Designing an antibody Fv against osmotically inducible protein C

A surface crowded with charges of both signs is hard to bind, because each charged group that gives up water needs a suitable partner in return. This site on bacterial osmotically inducible protein C poses that problem, with glutamates, lysines and arginines lying among a few nonpolar side chains on helices and loops. All structures and binding effects described here come from computational prediction, with no laboratory measurement.

Target: MLAVIRRALFGGTDTGASPYDLLLAALGSCTSMTIGFYARKRRWPLENITVSLRHSRIHAADCEDCETKEGKIDRIDLDVQLTGSLIAEQREKLMEIAERCPVHQTLTSEINIKTRAI

Starting Fv: VH: EVQLVESGGGLVKPGGSLRLSCAASGFTNGYGVMHWVRQTPEKRLEWVATIAGLLKTKYFPDSVKGRFTISRDNAKNSLYLQMNSLRAEDTAVYYCARIDWEDEDDEDYKNEVWGQGTTVTVSS VL: DIVMTQTPLSLSVTPGQPASISCKSSQRFVNKNGINLINWYLQKPGQSPQLLIYYDFNRASGVPDRFSGSGSGTDFTLKISRVEAEDVGVYYCMQLGDSSYTFGGGTKVEIK

A model of the two together, with the target as the first chain:
């Protein structure tokens, strides 16, 4: 099984790798591993996973299902392509499983970061 | 627990149309695959239509392709089958069914939920 | 294009005895990892079908372990190790395809 993680350009100009590229790579890796592990355990015929990720900032007004109503929010778009002789119920389940990735769960919940000098 | 209730069946003349509804109650989500399956007077089971919840893809056998359409309203927990150009061969009890996967610990169990059926009779 | 042939058409069983139902596919339909995409259903009198076995041998949620499935090539079998009164009804196999589903003709099981 092959997994491919891609950064999708948004807005035209690629100025090189950023710390956000590493964040997206971590999410993409987690997503692909979670799907792959689920399918492998069940011997479902998943051959390839392609995860394409984009980060942008959008106005909260443009996000209908967000709790934040004013200002800007960070948005990550995550497109998953599953290749293999999967039947409809298997494809549907693997897409549901993509959201169970621990990194996905962390990024969609409250994050408490404490910084200390040592 | 999910429960499914079909409605909209009835008597219709050949060439006519009917719209079947399948209302879900209990657990709800936009996930999963839903089907329409019919049972003929001879007690044969025939698959009629499929719609995926997240992927939104739709599948039909050649016998109904172009005549039947399937749709899903997740806000109302409802599945619909629009049947056009009905033929005598479409006479059957129509069931809706939902594929449900129970995920506990390290095991998944497939569970399918079927409704009680609604009767469609196509007759002159 | 797949035809699923079930035998026998009907079966009369003494309570407590085993029963076996056969389903034969006109062509092999197996995913590349060797999983047989065959389900078994029971329709009890006056009820809708219910899933018993999925993907050849896996029991659906809540199905007793007296039901088991197996298969090889194009031949698939549902076994009931000890038939109970609640097991009466019509049993159907179903082949799952990429975008299509085909049922067998059914096997009626009765208590003798």
């Amino acid at each position: 099984m092959l997994a491919v993680i891609r950064r999708a350009l948004f807005g035209g100009t690629d100025t090189g790798a950023s710390p956000y590229d590493l964040l997206l790579a971590a999410l993409g890796s987690c997503t692909s591993m979670t799907i792959g592990f689920y399918a492998r355990k069940r011997r479902w015929p998943l051959e390839n996973i392609t995860v394409s990720l984009r980060h942008s900032r959008i106005h909260a007004a443009d996000c209908e299902d967000c709790e934040t109503k004013e200002g800007k929010i960070d948005r990550i778009d995550l497109d998953v392509q599953l290749t293999g002789s999967l039947i409809a119920e298997q494809r549907e389940k693997l897409m549901e499983i993509a959201e169970r990735c621990p990194v996905h769960q962390t990024l969609t919940s409250e994050i408490n970061i404490k910084t200390r000098a040592i | 627990e999910v429960q499914l209730v079909e409605s909209g069946g009835g008597l219709v003349k050949p060439g006519g149309s009917l719209r079947l509804s399948c209302a879900a109650s209990g657990f709800t989500n936009g996930y999963g695959v839903m089907h329409w399956v019919r049972q003929t007077p001879e007690k044969r089971l025939e698959w009629v239509a499929t719609i995926a919840g997240l992927l939104k893809t739709k599948y039909f056998p050649d016998s109904v392709k172009g005549r039947f359409t399937i749709s899903r309203d997740n806000a109302k927990n409802s599945l619909y089958l629009q049947m056009n150009s009905l033929r005598a061969e479409d006479t059957a009890v129509y069931y809706c069914a939902r594929i449900d996967w129970e995920d506990e610990d390290d095991e998944d169990y497939k569970n399918e939920v079927w409704g009680q059926g609604t009767t469609v009779t196509v007759s002159s | 294009d797949i035809v699923m042939t079930q035998t026998p058409l009907s079966l009369s069983v003494t309570p407590g005895q085993p029963a076996s139902i056969s389903c034969k596919s006109s062509q092999r339909f197996v995913n590349k990892n060797g999983i047989n995409l065959i389900n078994w259903y029971l329709q009890k009198p006056g009820q809708s079908p219910q899933l018993l076995i999925y993907y050849d041998f896996n029991r659906a949620s809540g199905v007793p372990d007296r039901f088991s499935g197996s298969g090889s090539g194009t031949d698939f079998t549902l076994k009931i190790s000890r038939v109970e009164a609640e097991d009466v009804g019509v049993y159907y196999c179903m082949q799952l395809g990429d975008s299509s589903y085909t049922f067998g003709g059914g096997t009626k099981v009765e208590i003798k």

The prefixes H: and L: mark the binder's heavy and light chains, and unprefixed residues belong to the target. Numbering is sequential along each chain, not by an antibody scheme.

The first variant is H:Gly53Leu in CDR-H2, where the glycine backbone hydrogen-bonds to Glu92 on a target helix. Predicted binding is stronger, and the mutation is carried forward. Leucine keeps that bond and adds no contact of its own. Elsewhere, H:Trp101 gains a backbone hydrogen bond to Lys93, while some light-chain contact with Arg43 and Trp44 is lost. Replacing a flexible glycine may steady the loop around Glu92.

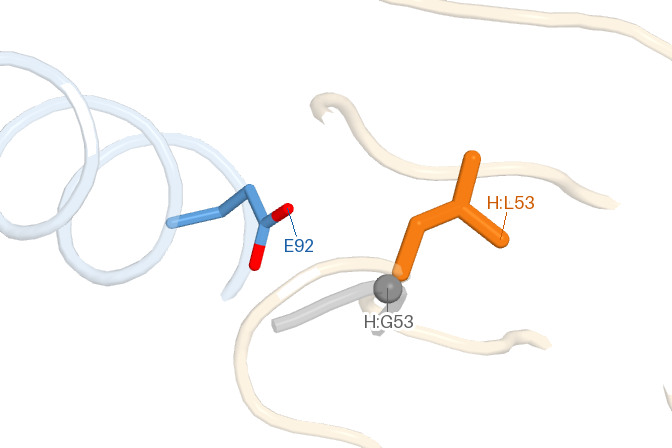
H:Gly53Leu, with the old residue in gray, the new side chain in orange and target Glu92 in blue. In every panel, a dashed line is a polar contact in that particular model; some don't hold up in repeat predictions, and the text doesn't count them.

The next variant pairs H:Tyr31Lys in CDR-H1 with H:Asp108Leu in CDR-H3. The tyrosine lies against Glu96 and hydrogen-bonds to Glu99, and the aspartate forms a salt bridge with Arg42. Predicted binding is unchanged, so the pair is not kept. Lysine makes a salt bridge with Glu96, and leucine rests on Arg42 and Trp44. The new ion pair may offset the lost one.

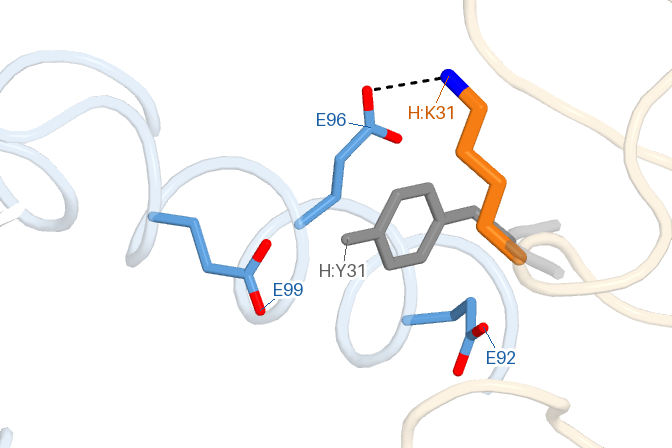
H:Tyr31Lys with target Glu92, Glu96 and Glu99.

Another variant combines H:Tyr31Asp, H:Leu55Pro, H:Asp103Asn and L:Tyr55His. H:Tyr31 contacts Glu96 and Glu99, while H:Leu55 touches Arg91 and Met95 and bonds to Glu92 through its backbone. H:Asp103 pairs with Lys93 and Arg100, and L:Tyr55 in CDR-L2 touches Ile87 and hydrogen-bonds to Glu89 and Gln90. The result is a large predicted loss, and all four are dropped. The model cannot place this variant reliably, so its contacts are unknown. Plausible causes include an acid brought near glutamates, proline's lack of a backbone NH, and the charge removed at H:103.

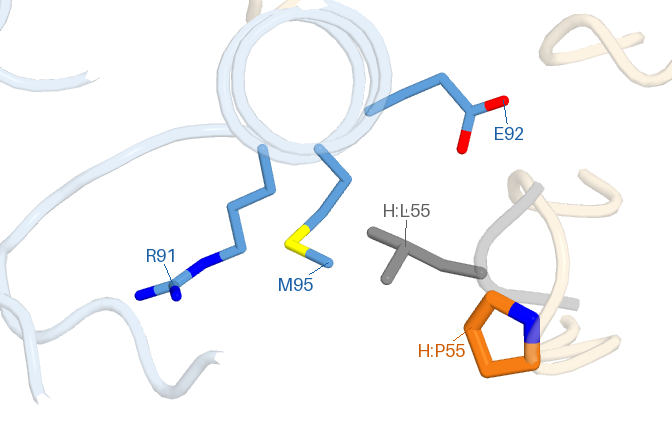
H:Leu55Pro laid onto the earlier design's pose, with target Arg91, Glu92 and Met95.

H:Tyr31Arg and H:Tyr59Trp replace the tyrosine beside Glu96 and Glu99 and a CDR-H2 tyrosine resting on Ala88. Together they are predicted to be tolerated, and the best design so far stands. Arginine touches Glu96 without a salt bridge, tryptophan stays on Ala88, and H:Asp103 loses its bridge to Arg100. The larger side chains seem to offer little that the tyrosines do not.

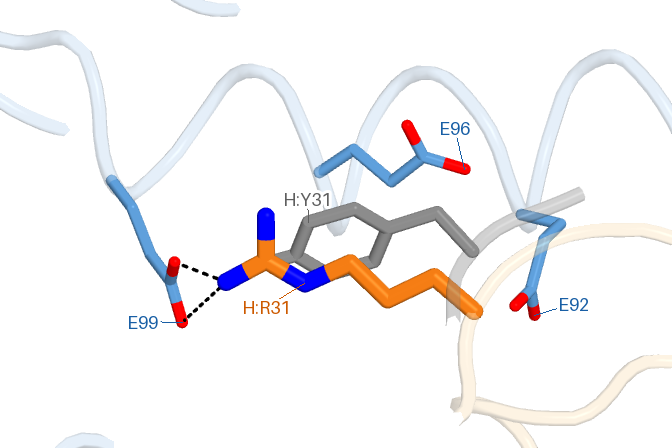
H:Tyr31Arg with target Glu92, Glu96 and Glu99.

In CDR-H3, H:Asp103Glu is tried with H:Asp108Leu. The first aspartate bridges to Lys93 and Arg100 but sits near the like-charged Glu96, and the second pairs with Arg42. Predicted binding is about the same, and neither is retained. Glutamate keeps both bridges without the close approach to Glu96, and leucine lies against Tyr38, Arg42 and Trp44. Nonpolar contact may substitute for the ion pair at H:108.

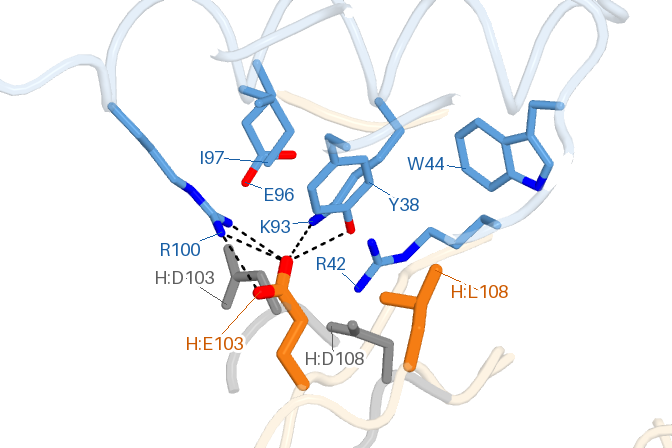
H:Asp103Glu and H:Asp108Leu with target Tyr38, Arg42, Trp44, Lys93, Glu96 and Arg100.

L:Lys32Ser replaces a CDR-L1 lysine that forms a salt bridge with Glu47. It is predicted to be harmless, leaving the best design so far as it is. Serine touches Pro45 and hydrogen-bonds to Gln90, apparently an even trade for the bridge.

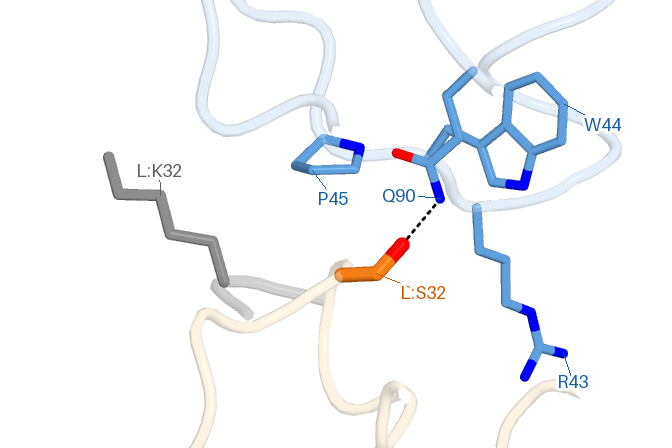
L:Lys32Ser, with the old binder laid onto the new pose, beside target Arg43, Trp44, Pro45 and Gln90.

H:Ala52His and H:Leu53Tyr alter CDR-H2 neighbors that both meet Glu92, the alanine by packing and the leucine through its backbone. Predicted binding is much weaker, and the pair is discarded. Histidine contacts Ala88 and Glu92, and tyrosine keeps the backbone bond. However, H:Gly32 loses its bond to Glu92, H:Val33 leaves Glu89, and H:Leu55 leaves Met95. One or both rings may push the surrounding loops out of position.

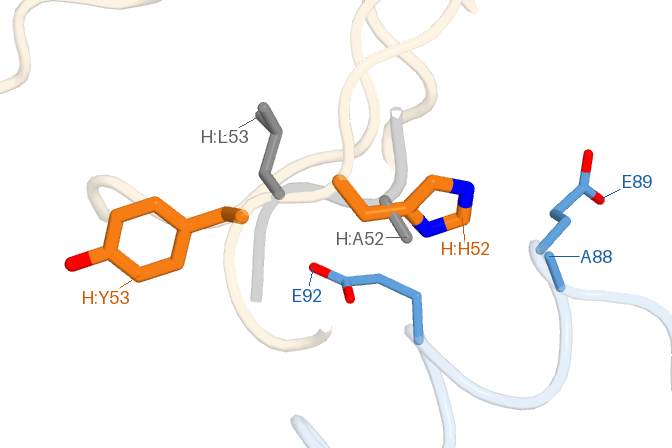
H:Ala52His and H:Leu53Tyr with target Ala88, Glu89 and Glu92.

H:Asp108Trp puts a large aromatic in place of the acid paired with Arg42. There is no predicted gain or loss, and the aspartate stays. Tryptophan lies against Arg42 and hydrogen-bonds to Tyr38, which H:Asp103 now also reaches. As the leucine variants suggest, H:108 seems to accept quite different chemistries.

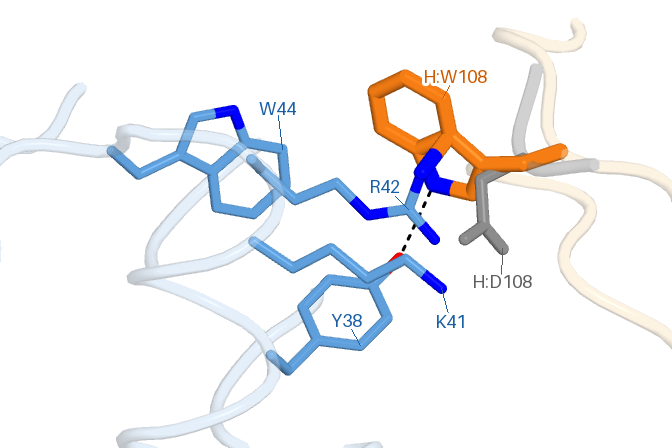
H:Asp108Trp with target Tyr38, Lys41, Arg42 and Trp44.

H:Tyr59Leu removes the ring that rests on Ala88. The mutation is predicted to be tolerated but is not adopted. Leucine only grazes Ala88, which suggests that close contact from this position contributes little.

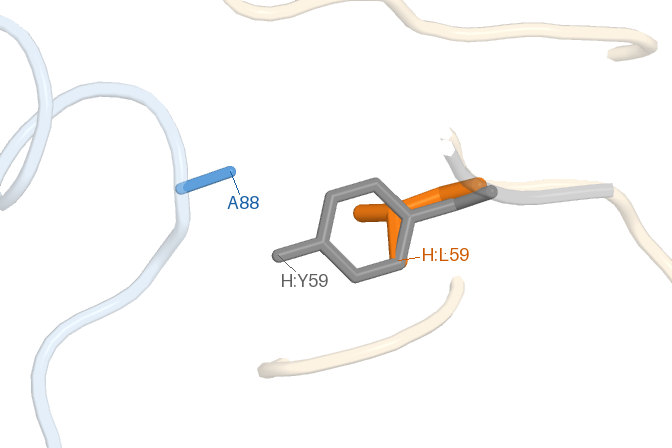
H:Tyr59Leu with target Ala88.

H:Gly32Lys adds a positive side chain in CDR-H1, where the glycine backbone hydrogen-bonds to Glu92. It is predicted to be severely damaging, and glycine is retained. The backbone bond disappears, lysine hardly reaches Glu92, and H:Ala52 also loses contact with that glutamate. The close backbone approach probably depends on glycine's small size or flexibility, and an opposite charge does not compensate.

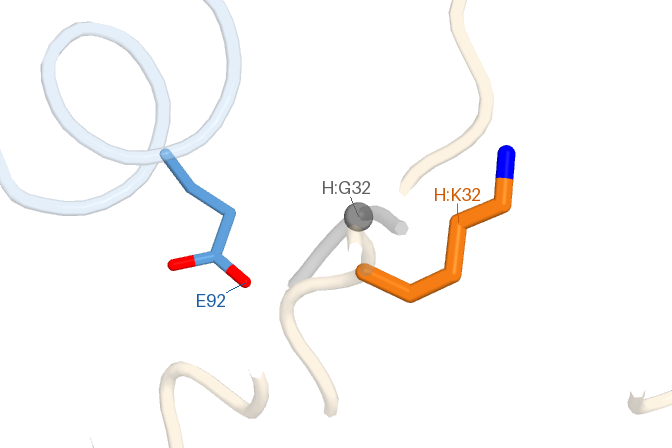
H:Gly32Lys with target Glu92.

On the light chain, L:Asn31His comes with L:Gly97Ala. The CDR-L1 asparagine sits against Pro45, and the CDR-L3 glycine just brushes Ile87. Predicted binding is unchanged, and neither goes forward. Histidine stays on Pro45, alanine makes no lasting target contact, and L:Ile35 picks up Trp44. The pair appears to leave the important contacts alone.

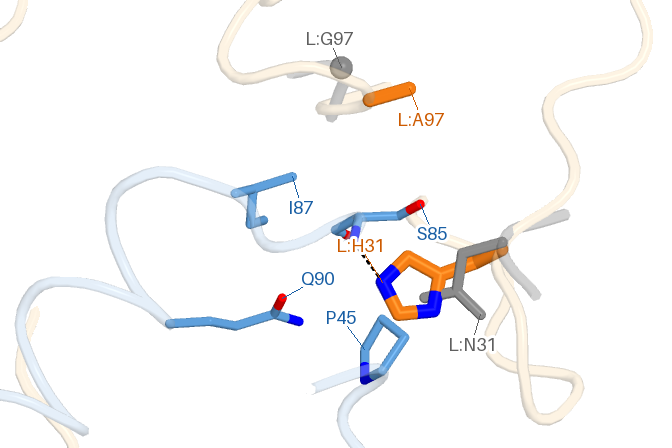
L:Asn31His and L:Gly97Ala with target Pro45, Ser85, Ile87 and Gln90.

H:Gly32Tyr and H:Ala52Gln change the glycine bonded to Glu92 and the alanine lying against it. Predicted binding is sharply reduced, and both are dropped. Tyrosine loses the backbone bond and scarcely meets Glu92, while glutamine instead touches Ala88 and hydrogen-bonds to its backbone. Given the H:Gly32Lys result, losing glycine could suffice, though glutamine's share is unknown.

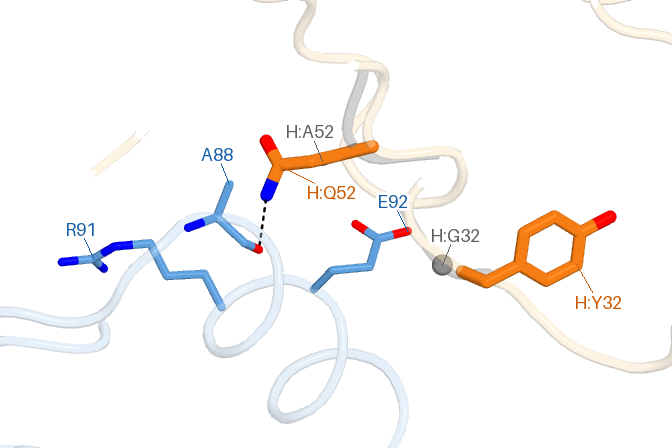
H:Ala52Gln and H:Gly32Tyr with target Ala88, Arg91 and Glu92.

H:Tyr31Lys returns alongside H:Ala52Leu, replacing the tyrosine on Glu96 and Glu99 and the alanine on Glu92. This pair is predicted to be advantageous and joins H:Gly53Leu in the best design so far. Lysine touches Glu96 without a salt bridge, leucine spans Ala88 and Glu92, and L:Asp98 gains a backbone-to-backbone hydrogen bond with Ala88. Leucine may fill space against the helix while lysine suits the acidic surroundings, but neither is tested alone.

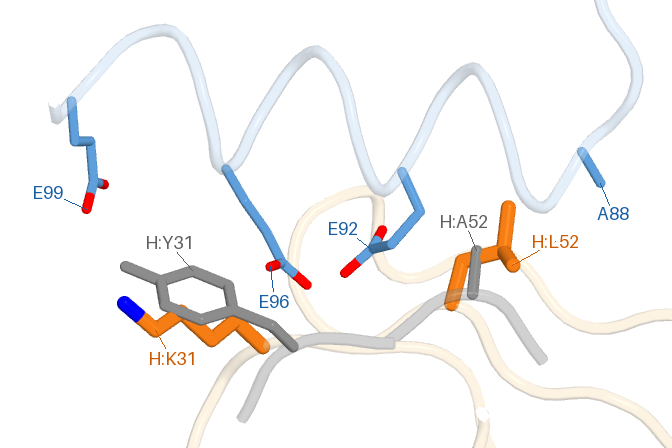
H:Tyr31Lys and H:Ala52Leu with target Ala88, Glu92, Glu96 and Glu99.

On that background come H:Leu54Ile, H:Glu102Arg, H:Lys110Arg and L:Lys32Ser. H:Leu54 bonds to Glu92 through its backbone and touches Glu92, Met95 and Glu96. In CDR-H3, H:Glu102 has no consistent target contact and H:Lys110 pairs with Glu89, while L:Lys32 pairs with Glu47. Predicted binding is improved, and all four are kept. Isoleucine preserves the leucine's contacts, H:Arg102 finds no steady partner, H:Arg110 both bridges to and lies against Glu89, and serine hydrogen-bonds to Ser85. H:Lys31 also gains a salt bridge with Glu96, and H:Trp101 bonds to Lys93. A better match to the acidic helix is plausible, but no single mutation can be credited.

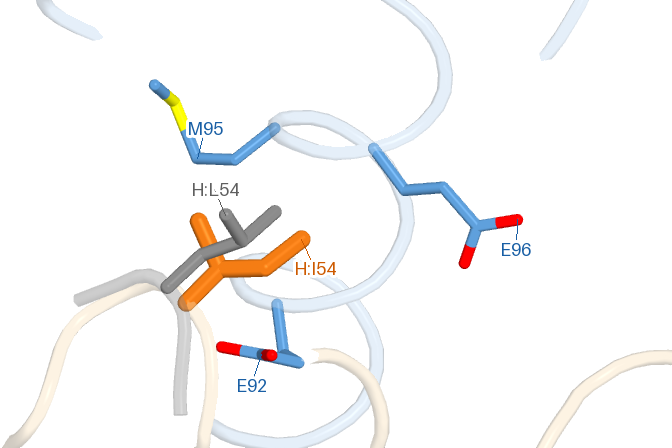
H:Leu54Ile with target Glu92, Met95 and Glu96.

This last variant is the best overall, with predicted binding far stronger than at the start and a confidently modelled interface. It carries H:Tyr31Lys, H:Ala52Leu, H:Gly53Leu, H:Leu54Ile, H:Glu102Arg, H:Lys110Arg and L:Lys32Ser.

Final Fv: VH: EVQLVESGGGLVKPGGSLRLSCAASGFTNGKGVMHWVRQTPEKRLEWVATILLILKTKYFPDSVKGRFTISRDNAKNSLYLQMNSLRAEDTAVYYCARIDWRDEDDEDYRNEVWGQGTTVTVSS VL: DIVMTQTPLSLSVTPGQPASISCKSSQRFVNSNGINLINWYLQKPGQSPQLLIYYDFNRASGVPDRFSGSGSGTDFTLKISRVEAEDVGVYYCMQLGDSSYTFGGGTKVEIK

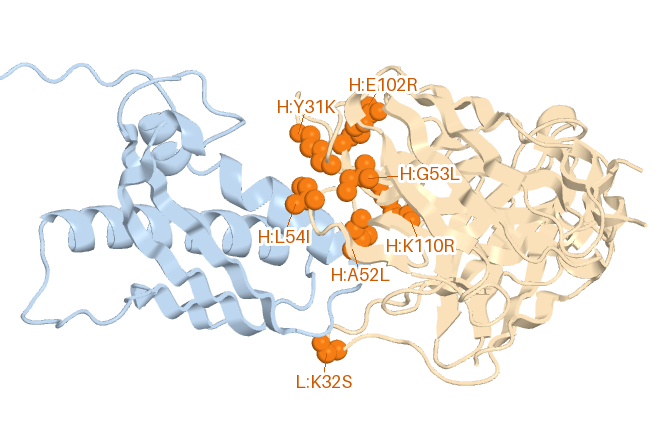
The final complex, with the target in pale blue, the binder in pale orange and side chains that differ from the start as orange spheres.

The predictions favor a binder that holds Glu92 with backbone hydrogen bonds from H:Gly32 and H:53 to H:55, with aliphatic residues at H:52 to H:55. Around that core they favor matched charges: positive at H:31 and H:110 for Glu96 and Glu89, and negative at H:103 for Lys93 and Arg100. H:Trp101 covers Trp44 and Lys93, while L:Leu37, L:Tyr55 and L:Leu96 give Ile87 nonpolar partners, although these residues are not tested singly. H:59, H:108, L:31 and L:32 accept the alternatives tried. The clearest thing to avoid is a bulky side chain at H:32, even one of complementary charge. Paired aromatics at H:52 and H:53 are also disfavored, as is the combination of proline at H:55, an acid at H:31, a neutral H:103 and histidine at L:55.